# A minibinder against a Hyphomicrobiales Holliday junction resolvase

The starting design was a helical minibinder of 84 residues, rich in acidic side chains, for which no reliable position on the target could be modelled. The target was a Holliday junction resolvase from Hyphomicrobiales, a type of enzyme that cuts four-way DNA junctions.

Target sequence: MFQLPAALKAKGEEAEASFRAWLNQSGVAFLYVEQSPLNVPDRLRGKIKRPDYLVGIPHAGMVAFDVKAKSAYDDHLLFEVGEVDKLACFAAFFHLSVNFACLDLEHPDHFYWVPLHALVGRTPERRGKARVVTFPVADALAVELSETFLEAYGRFSHRSLGI

Starting binder sequence: SELEELRERYVAEGNDEAANDVRTAIEIVDGFEQGDDEEFDELQLLRDYVQAGLGGEPFEFDFDNIDEVRRILAEALEKLIEAQ

Every structure and effect below came from comparing computed predictions, and none was measured. All mutations were in the binder, and each mutant was built on and compared with the reference, the best design up to that point.

## The binder's aromatic and charged positions

Mutant 1, phenylalanine 40 to tryptophan in helix 3, was predicted to bind worse than the reference. The larger ring left the binder without a dependable pose, so there were no contacts to explain the decline.

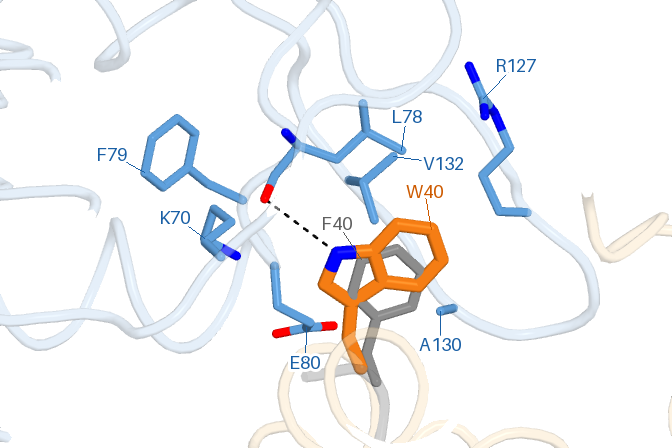
Phenylalanine 40 to tryptophan near target Leu78, Glu80 and Val132, with the old side chain gray, the new one orange and target residues blue. Dashes in these pictures mark polar contacts in a single prediction; the text counts only contacts that most of the models share.

Mutant 2 combined phenylalanine 32 to tyrosine in helix 2 with arginine 47 to phenylalanine and aspartate 48 to glutamate in helix 3. Its binding outlook was likely negative. It added a hydroxyl, removed a positive charge and lengthened an acid, but its placement remained uncertain.

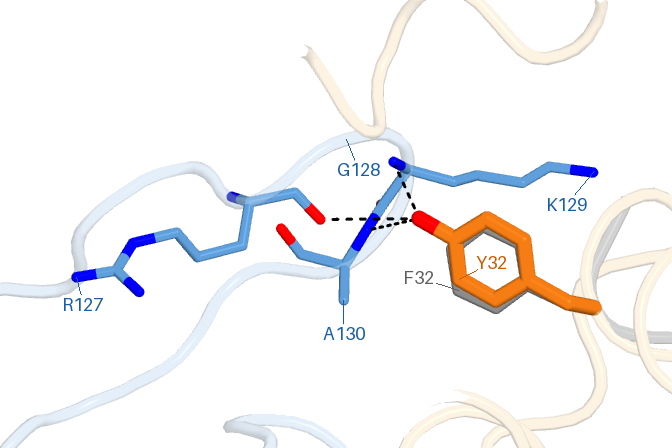
Phenylalanine 32 to tyrosine near target Arg127, Lys129 and Ala130, with the old binder laid onto the new pose.

Mutant 3 altered the binder's loops by glutamate 60 to lysine, aspartate 64 to lysine and glutamine 84 to glycine. Its predicted grip loosened. Reversing two charges and trimming the last residue did not settle the binder on the target.

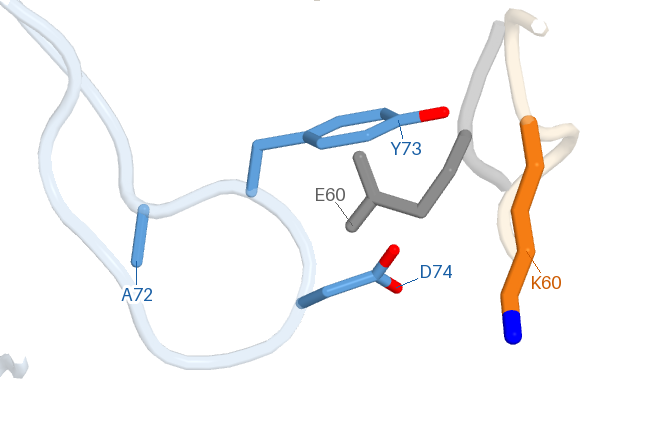
Glutamate 60 to lysine beside target Ala72, Tyr73 and Asp74.

Mutant 4 carried phenylalanine 32 to tyrosine, phenylalanine 40 to tyrosine and, in the loop after helix 3, phenylalanine 61 to methionine. It came out worse in the prediction. Two rings had become more polar and another had given way to a flexible chain, again with no trustworthy interface to inspect.

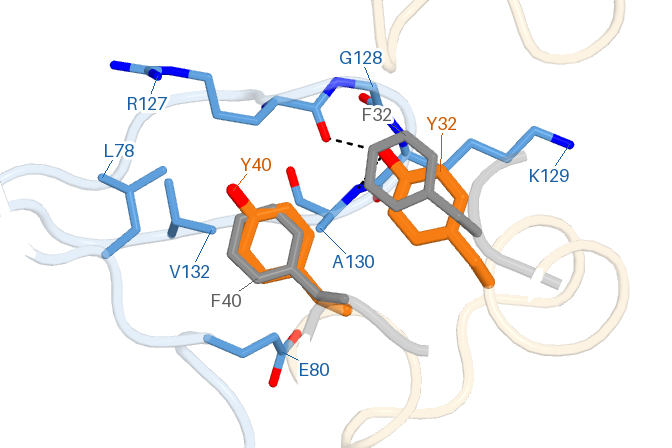
Phenylalanines 32 and 40 to tyrosine near target Leu78, Arg127, Ala130 and Val132.

For mutant 5, aspartate 64 to glycine, the binding forecast was unfavorable. Glycine removed a charge and would allow the loop more freedom, but without a settled pose the cause stayed unknown.

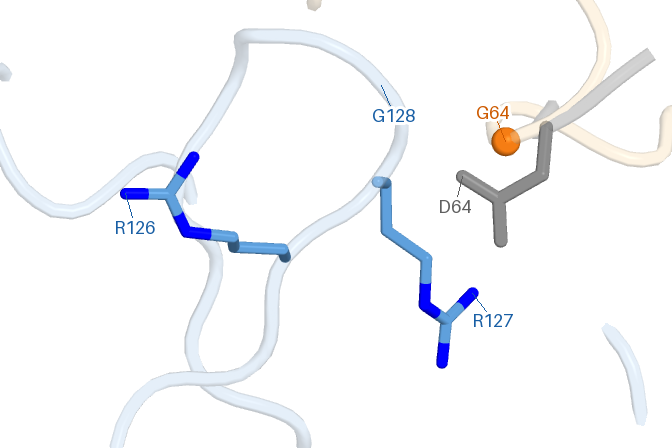
Aspartate 64 to glycine near target Arg126, Arg127 and Gly128.

Mutant 6 took phenylalanine 40 to tyrosine alone, and the modelled hold weakened. Like tryptophan, tyrosine offered a larger aromatic with a polar group and produced no reliable docking. The starting design remained the reference.

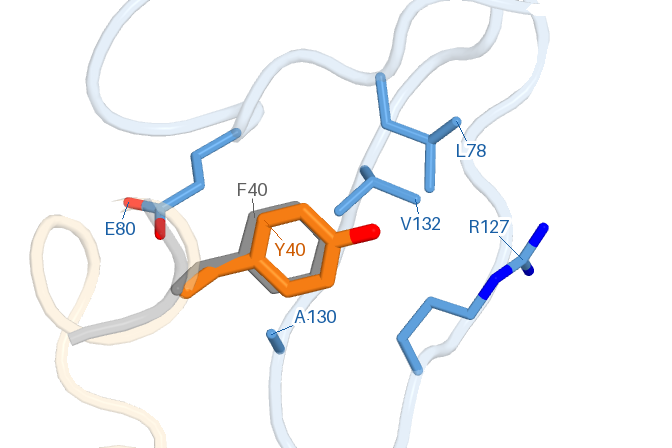
Phenylalanine 40 to tyrosine near target Leu78, Glu80 and Val132.

## The target's Tyr73 and Arg127 region

Mutant 7, glutamate 60 to asparagine, was predicted to bind far better than the reference. A defined pose emerged, in which binder Asn60 lay against target Tyr73 and hydrogen-bonded to target Asp74. A neutral amide can donate a hydrogen bond to a carboxylate that glutamate would repel, which plausibly explained the gain. Lysine had also removed the acid in mutant 3, but it was longer and came with other mutations. Asn60 was carried forward.

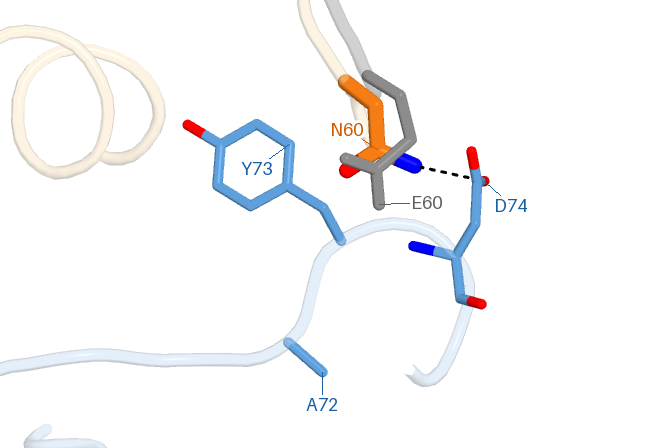
Glutamate 60 to asparagine beside target Tyr73 and Asp74.

Mutant 8 combined phenylalanine 32 to tyrosine, phenylalanine 40 to tyrosine and phenylalanine 63 to isoleucine. Its binding outlook was strongly negative, and the pose became uncertain again. In the reference, binder Phe32 had touched target Ala130, Phe40 had covered target Leu78, Ala130 and Val132, and the loop's Phe63 had rested on target Tyr73 and Arg127. Hydroxyls on a nonpolar patch or the loss of a flat ring could each have been costly, but these effects could not be separated.

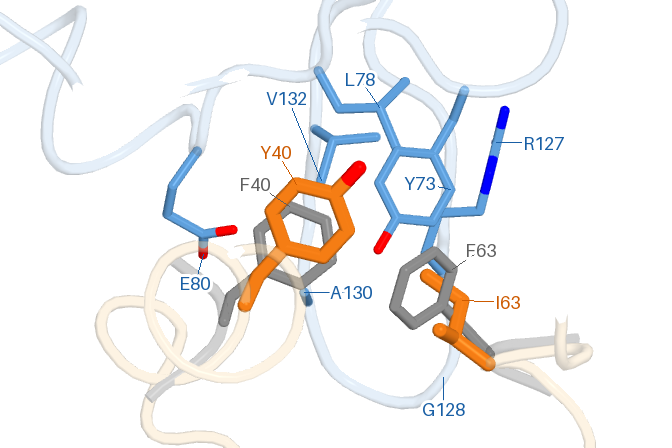
Phenylalanine 40 to tyrosine and phenylalanine 63 to isoleucine near target Tyr73, Leu78 and Arg127, with the mutant laid onto the earlier design's pose.

## The target's N-terminus and the binder's helix 3

Mutant 9 introduced glutamate 17 to aspartate and aspartate 21 to asparagine in helix 2, with glutamate 39 to tyrosine in helix 3. The computed grip tightened. Binder residue 17 still touched target Met1, and residue 39 had no lasting contact in either form. Binder Asp21 had hydrogen-bonded to the backbone of target Leu4, whereas Asn21 bonded to the backbones of both Phe2 and Leu4, though it no longer packed against Gln3.

An amide both donates and accepts hydrogen bonds, so it may have suited this exposed backbone, but no mutant isolated it. Elsewhere, binder Phe40 reached target Arg127 and binder Asp48 bonded to the backbone of target Ser71, while some helix 3 packing was lost. All three mutations were carried forward.

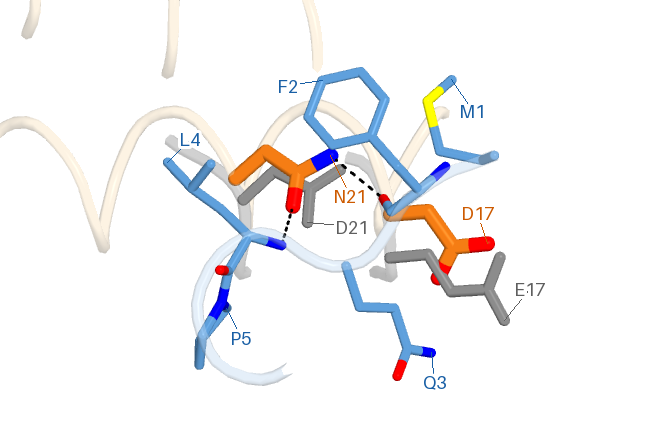
Aspartate 21 to asparagine and glutamate 17 to aspartate along target Met1, Phe2 and Leu4.

Mutant 10, with phenylalanine 40 to tyrosine, leucine 46 to serine and tyrosine 49 to tryptophan, was predicted to bind far worse. No dependable pose survived. Binder Leu46 had packed against target Leu4, and binder Tyr49 had spanned target Phe2, Leu4, Ala7, Leu8 and Lys11. Serine probably gave up nonpolar contact and tryptophan may have crowded that surface, though the mutation at 40 could also have contributed.

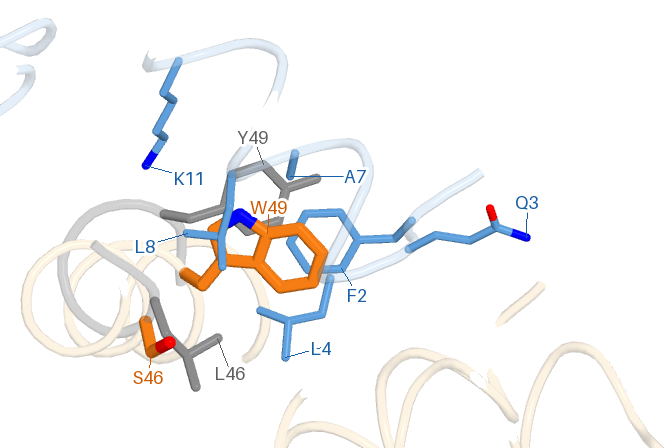
Tyrosine 49 to tryptophan and leucine 46 to serine near target Phe2, Leu4, Leu8 and Lys11.

For mutant 11, leucine 45 to tyrosine in helix 3, the binding forecast was sharply unfavorable. Tyrosine kept leucine's contacts with target Leu8 and Lys11 and added packing and a hydrogen bond at the backbone of target Ala69. Binder Asp48 gained a salt bridge to target Lys11 but lost its bond to the Ser71 backbone, and binder Phe40 lost target Arg127 and Ala130. The bulkier ring seemed to have bought local contacts by disturbing the fit along helix 3.

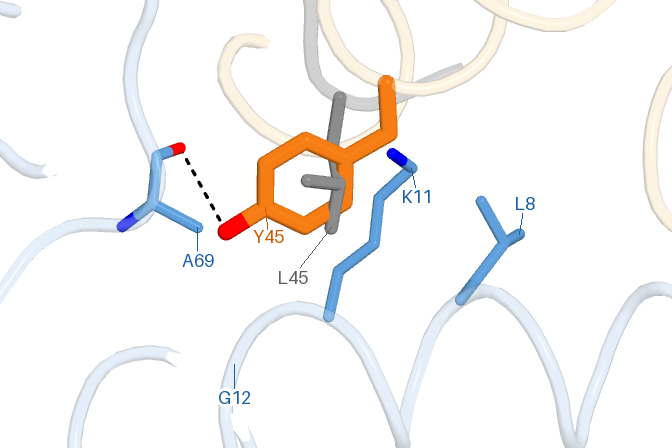
Leucine 45 to tyrosine among target Leu8, Lys11 and Ala69.

Mutant 12 changed alanine 18 to tyrosine in helix 2, aspartate 48 to tyrosine and phenylalanine 63 to glutamate. The modelled hold weakened greatly, and the binder could no longer be placed reliably. Binder Ala18 had only grazed target Met1, while Asp48 had hydrogen-bonded to target Ser71, including its backbone. Replacing that compact acid with a ring, or the ring on target Tyr73 with an acid, might have been responsible.

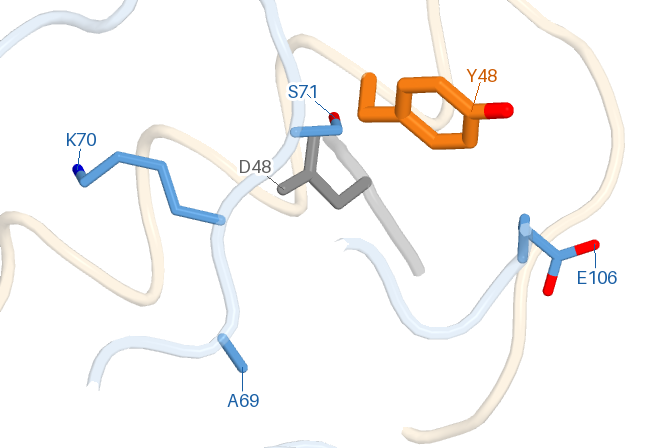
Aspartate 48 to tyrosine near target Lys70, Ser71 and Glu106, with the mutant laid onto the earlier design's pose.

Mutant 13, with leucine 45 to tyrosine, phenylalanine 63 to glutamine and glutamine 84 to phenylalanine, was computed to be far worse. Its pose was unresolved. Tyr45 alone had been costly but had still docked, so the further disruption presumably involved losing the ring at 63 or replacing binder Gln84, which had touched target Phe2.

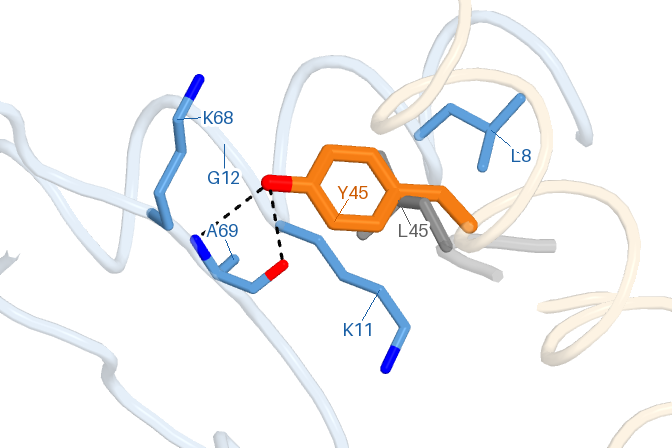
Leucine 45 to tyrosine near target Leu8, Lys11, Lys68 and Ala69.

Mutant 14 combined asparagine 21 to aspartate, phenylalanine 40 to leucine and asparagine 60 to aspartate. Its binding outlook was strongly negative, although it kept a pose. Binder Leu40 retained target Leu78 and Glu80 and gained a hydrogen bond to Glu80 through its own backbone, but no longer reached Arg127, Ala130 or Val132. Binder Asp21 bonded to the backbone of target Gln3 instead of Phe2. Binder Asp60 bonded to the backbone of target Asp74 but brought the two negative charges close. Reduced packing and repulsion were both plausible causes.

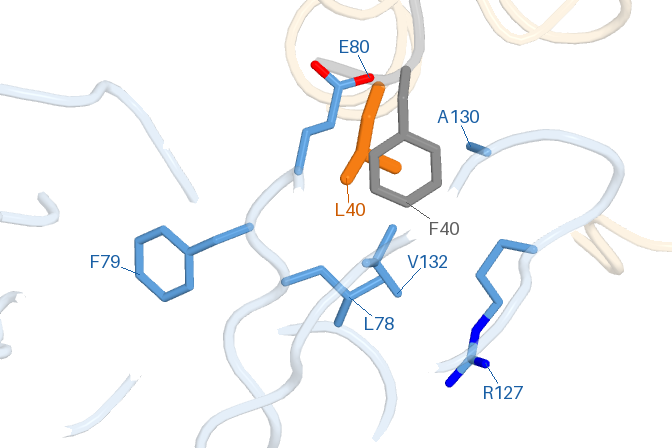
Phenylalanine 40 to leucine near target Leu78, Glu80, Arg127, Ala130 and Val132.

Mutant 15 altered only leucine 46 to arginine, and the predicted grip loosened drastically. The contact with target Leu4 disappeared along with any reliable pose. As with serine in mutant 10, a polar side chain appeared ill suited to this hydrophobic surface.

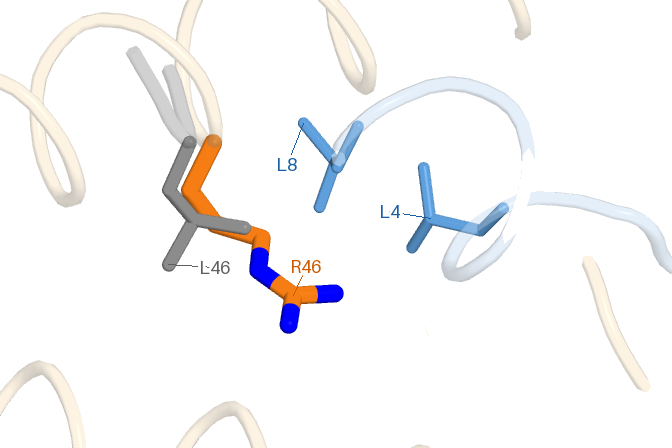
Leucine 46 to arginine beside target Leu4 and Leu8.

## The binder's helix 2 and the loop after helix 3

Mutant 16, threonine 24 to isoleucine in helix 2, was predicted to bind far worse than the reference. Both side chains packed against target Leu4 and Pro5, so local contacts did not explain the drop. Farther away, binder Leu45 and Gln84 picked up contacts, but the backbone of binder Phe61 lost its hydrogen bond to target Tyr73. The larger side chain may have shifted the whole binder.

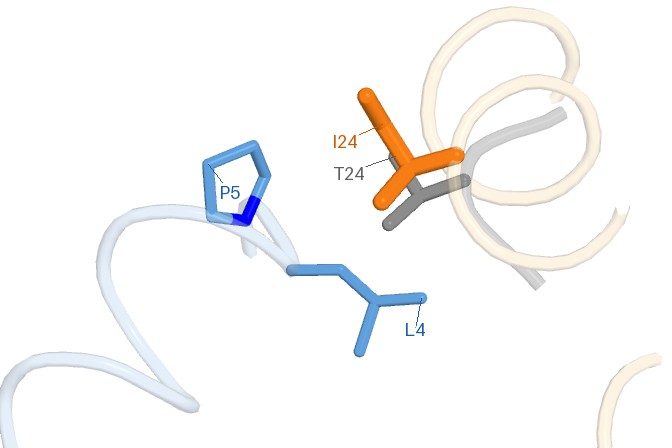
Threonine 24 to isoleucine against target Leu4 and Pro5.

For mutant 17, phenylalanine 63 to tryptophan, the binding forecast was strongly favorable. Tryptophan kept the packing against target Tyr73 and Arg127 and added a hydrogen bond to Tyr73. Its broad ring and indole NH probably suited these neighbors, consistent with the poor showing of every mutant that lacked a ring here. Binder Leu45 also reached target Leu105, and binder Leu46 regained target Leu8, although Asp48 lost one of its bonds to target Ser71. Trp63 was kept.

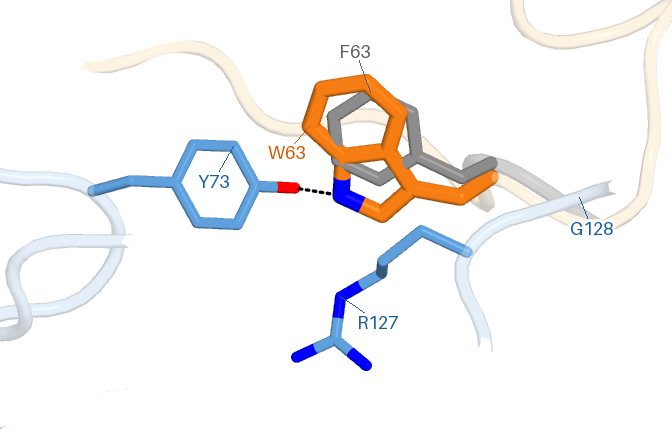
Phenylalanine 63 to tryptophan beside target Tyr73, Arg127 and Gly128.

## The whole interface

Mutant 17 was the best design overall, with a confidently modelled interface and far better predicted binding than the start. It carried Asp17, Asn21, Tyr39, Asn60 and Trp63.

Final binder sequence: SELEELRERYVAEGNDDAANNVRTAIEIVDGFEQGDDEYFDELQLLRDYVQAGLGGEPFNFDWDNIDEVRRILAEALEKLIEAQ

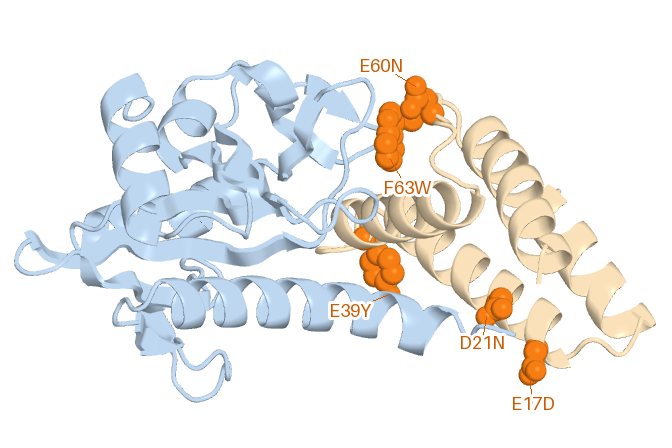
The final complex, with the target pale blue, the binder pale orange and the side chains that differ from the start as orange spheres.

Around target Tyr73, Asp74 and Arg127, the predictions favored a neutral amide at binder position 60 and a broad aromatic hydrogen-bond donor at 63. On the target's N-terminal stretch they favored leucines at 45 and 46 and threonine at 24. With less direct evidence, they also favored asparagine at 21, tyrosine at 49, aspartate at 48 beside target Ser71, and phenylalanine at 40 across target Leu78, Ala130 and Val132. Binder Asp41 and Asp64 formed modelled salt bridges with target Lys68 and Arg126, while Leu77, Leu80 and Ile81 of helix 4 covered target Phe2.

The predictions disfavored an acid at 60, polar side chains at 46, extra bulk at 24 or 45, and every replacement tried at 40. Mutants that removed the ring at 63 also fared poorly, though always with other mutations present. Added contacts were not enough on their own, and the favored designs kept both the target's N-terminal stretch and its Tyr73 region engaged.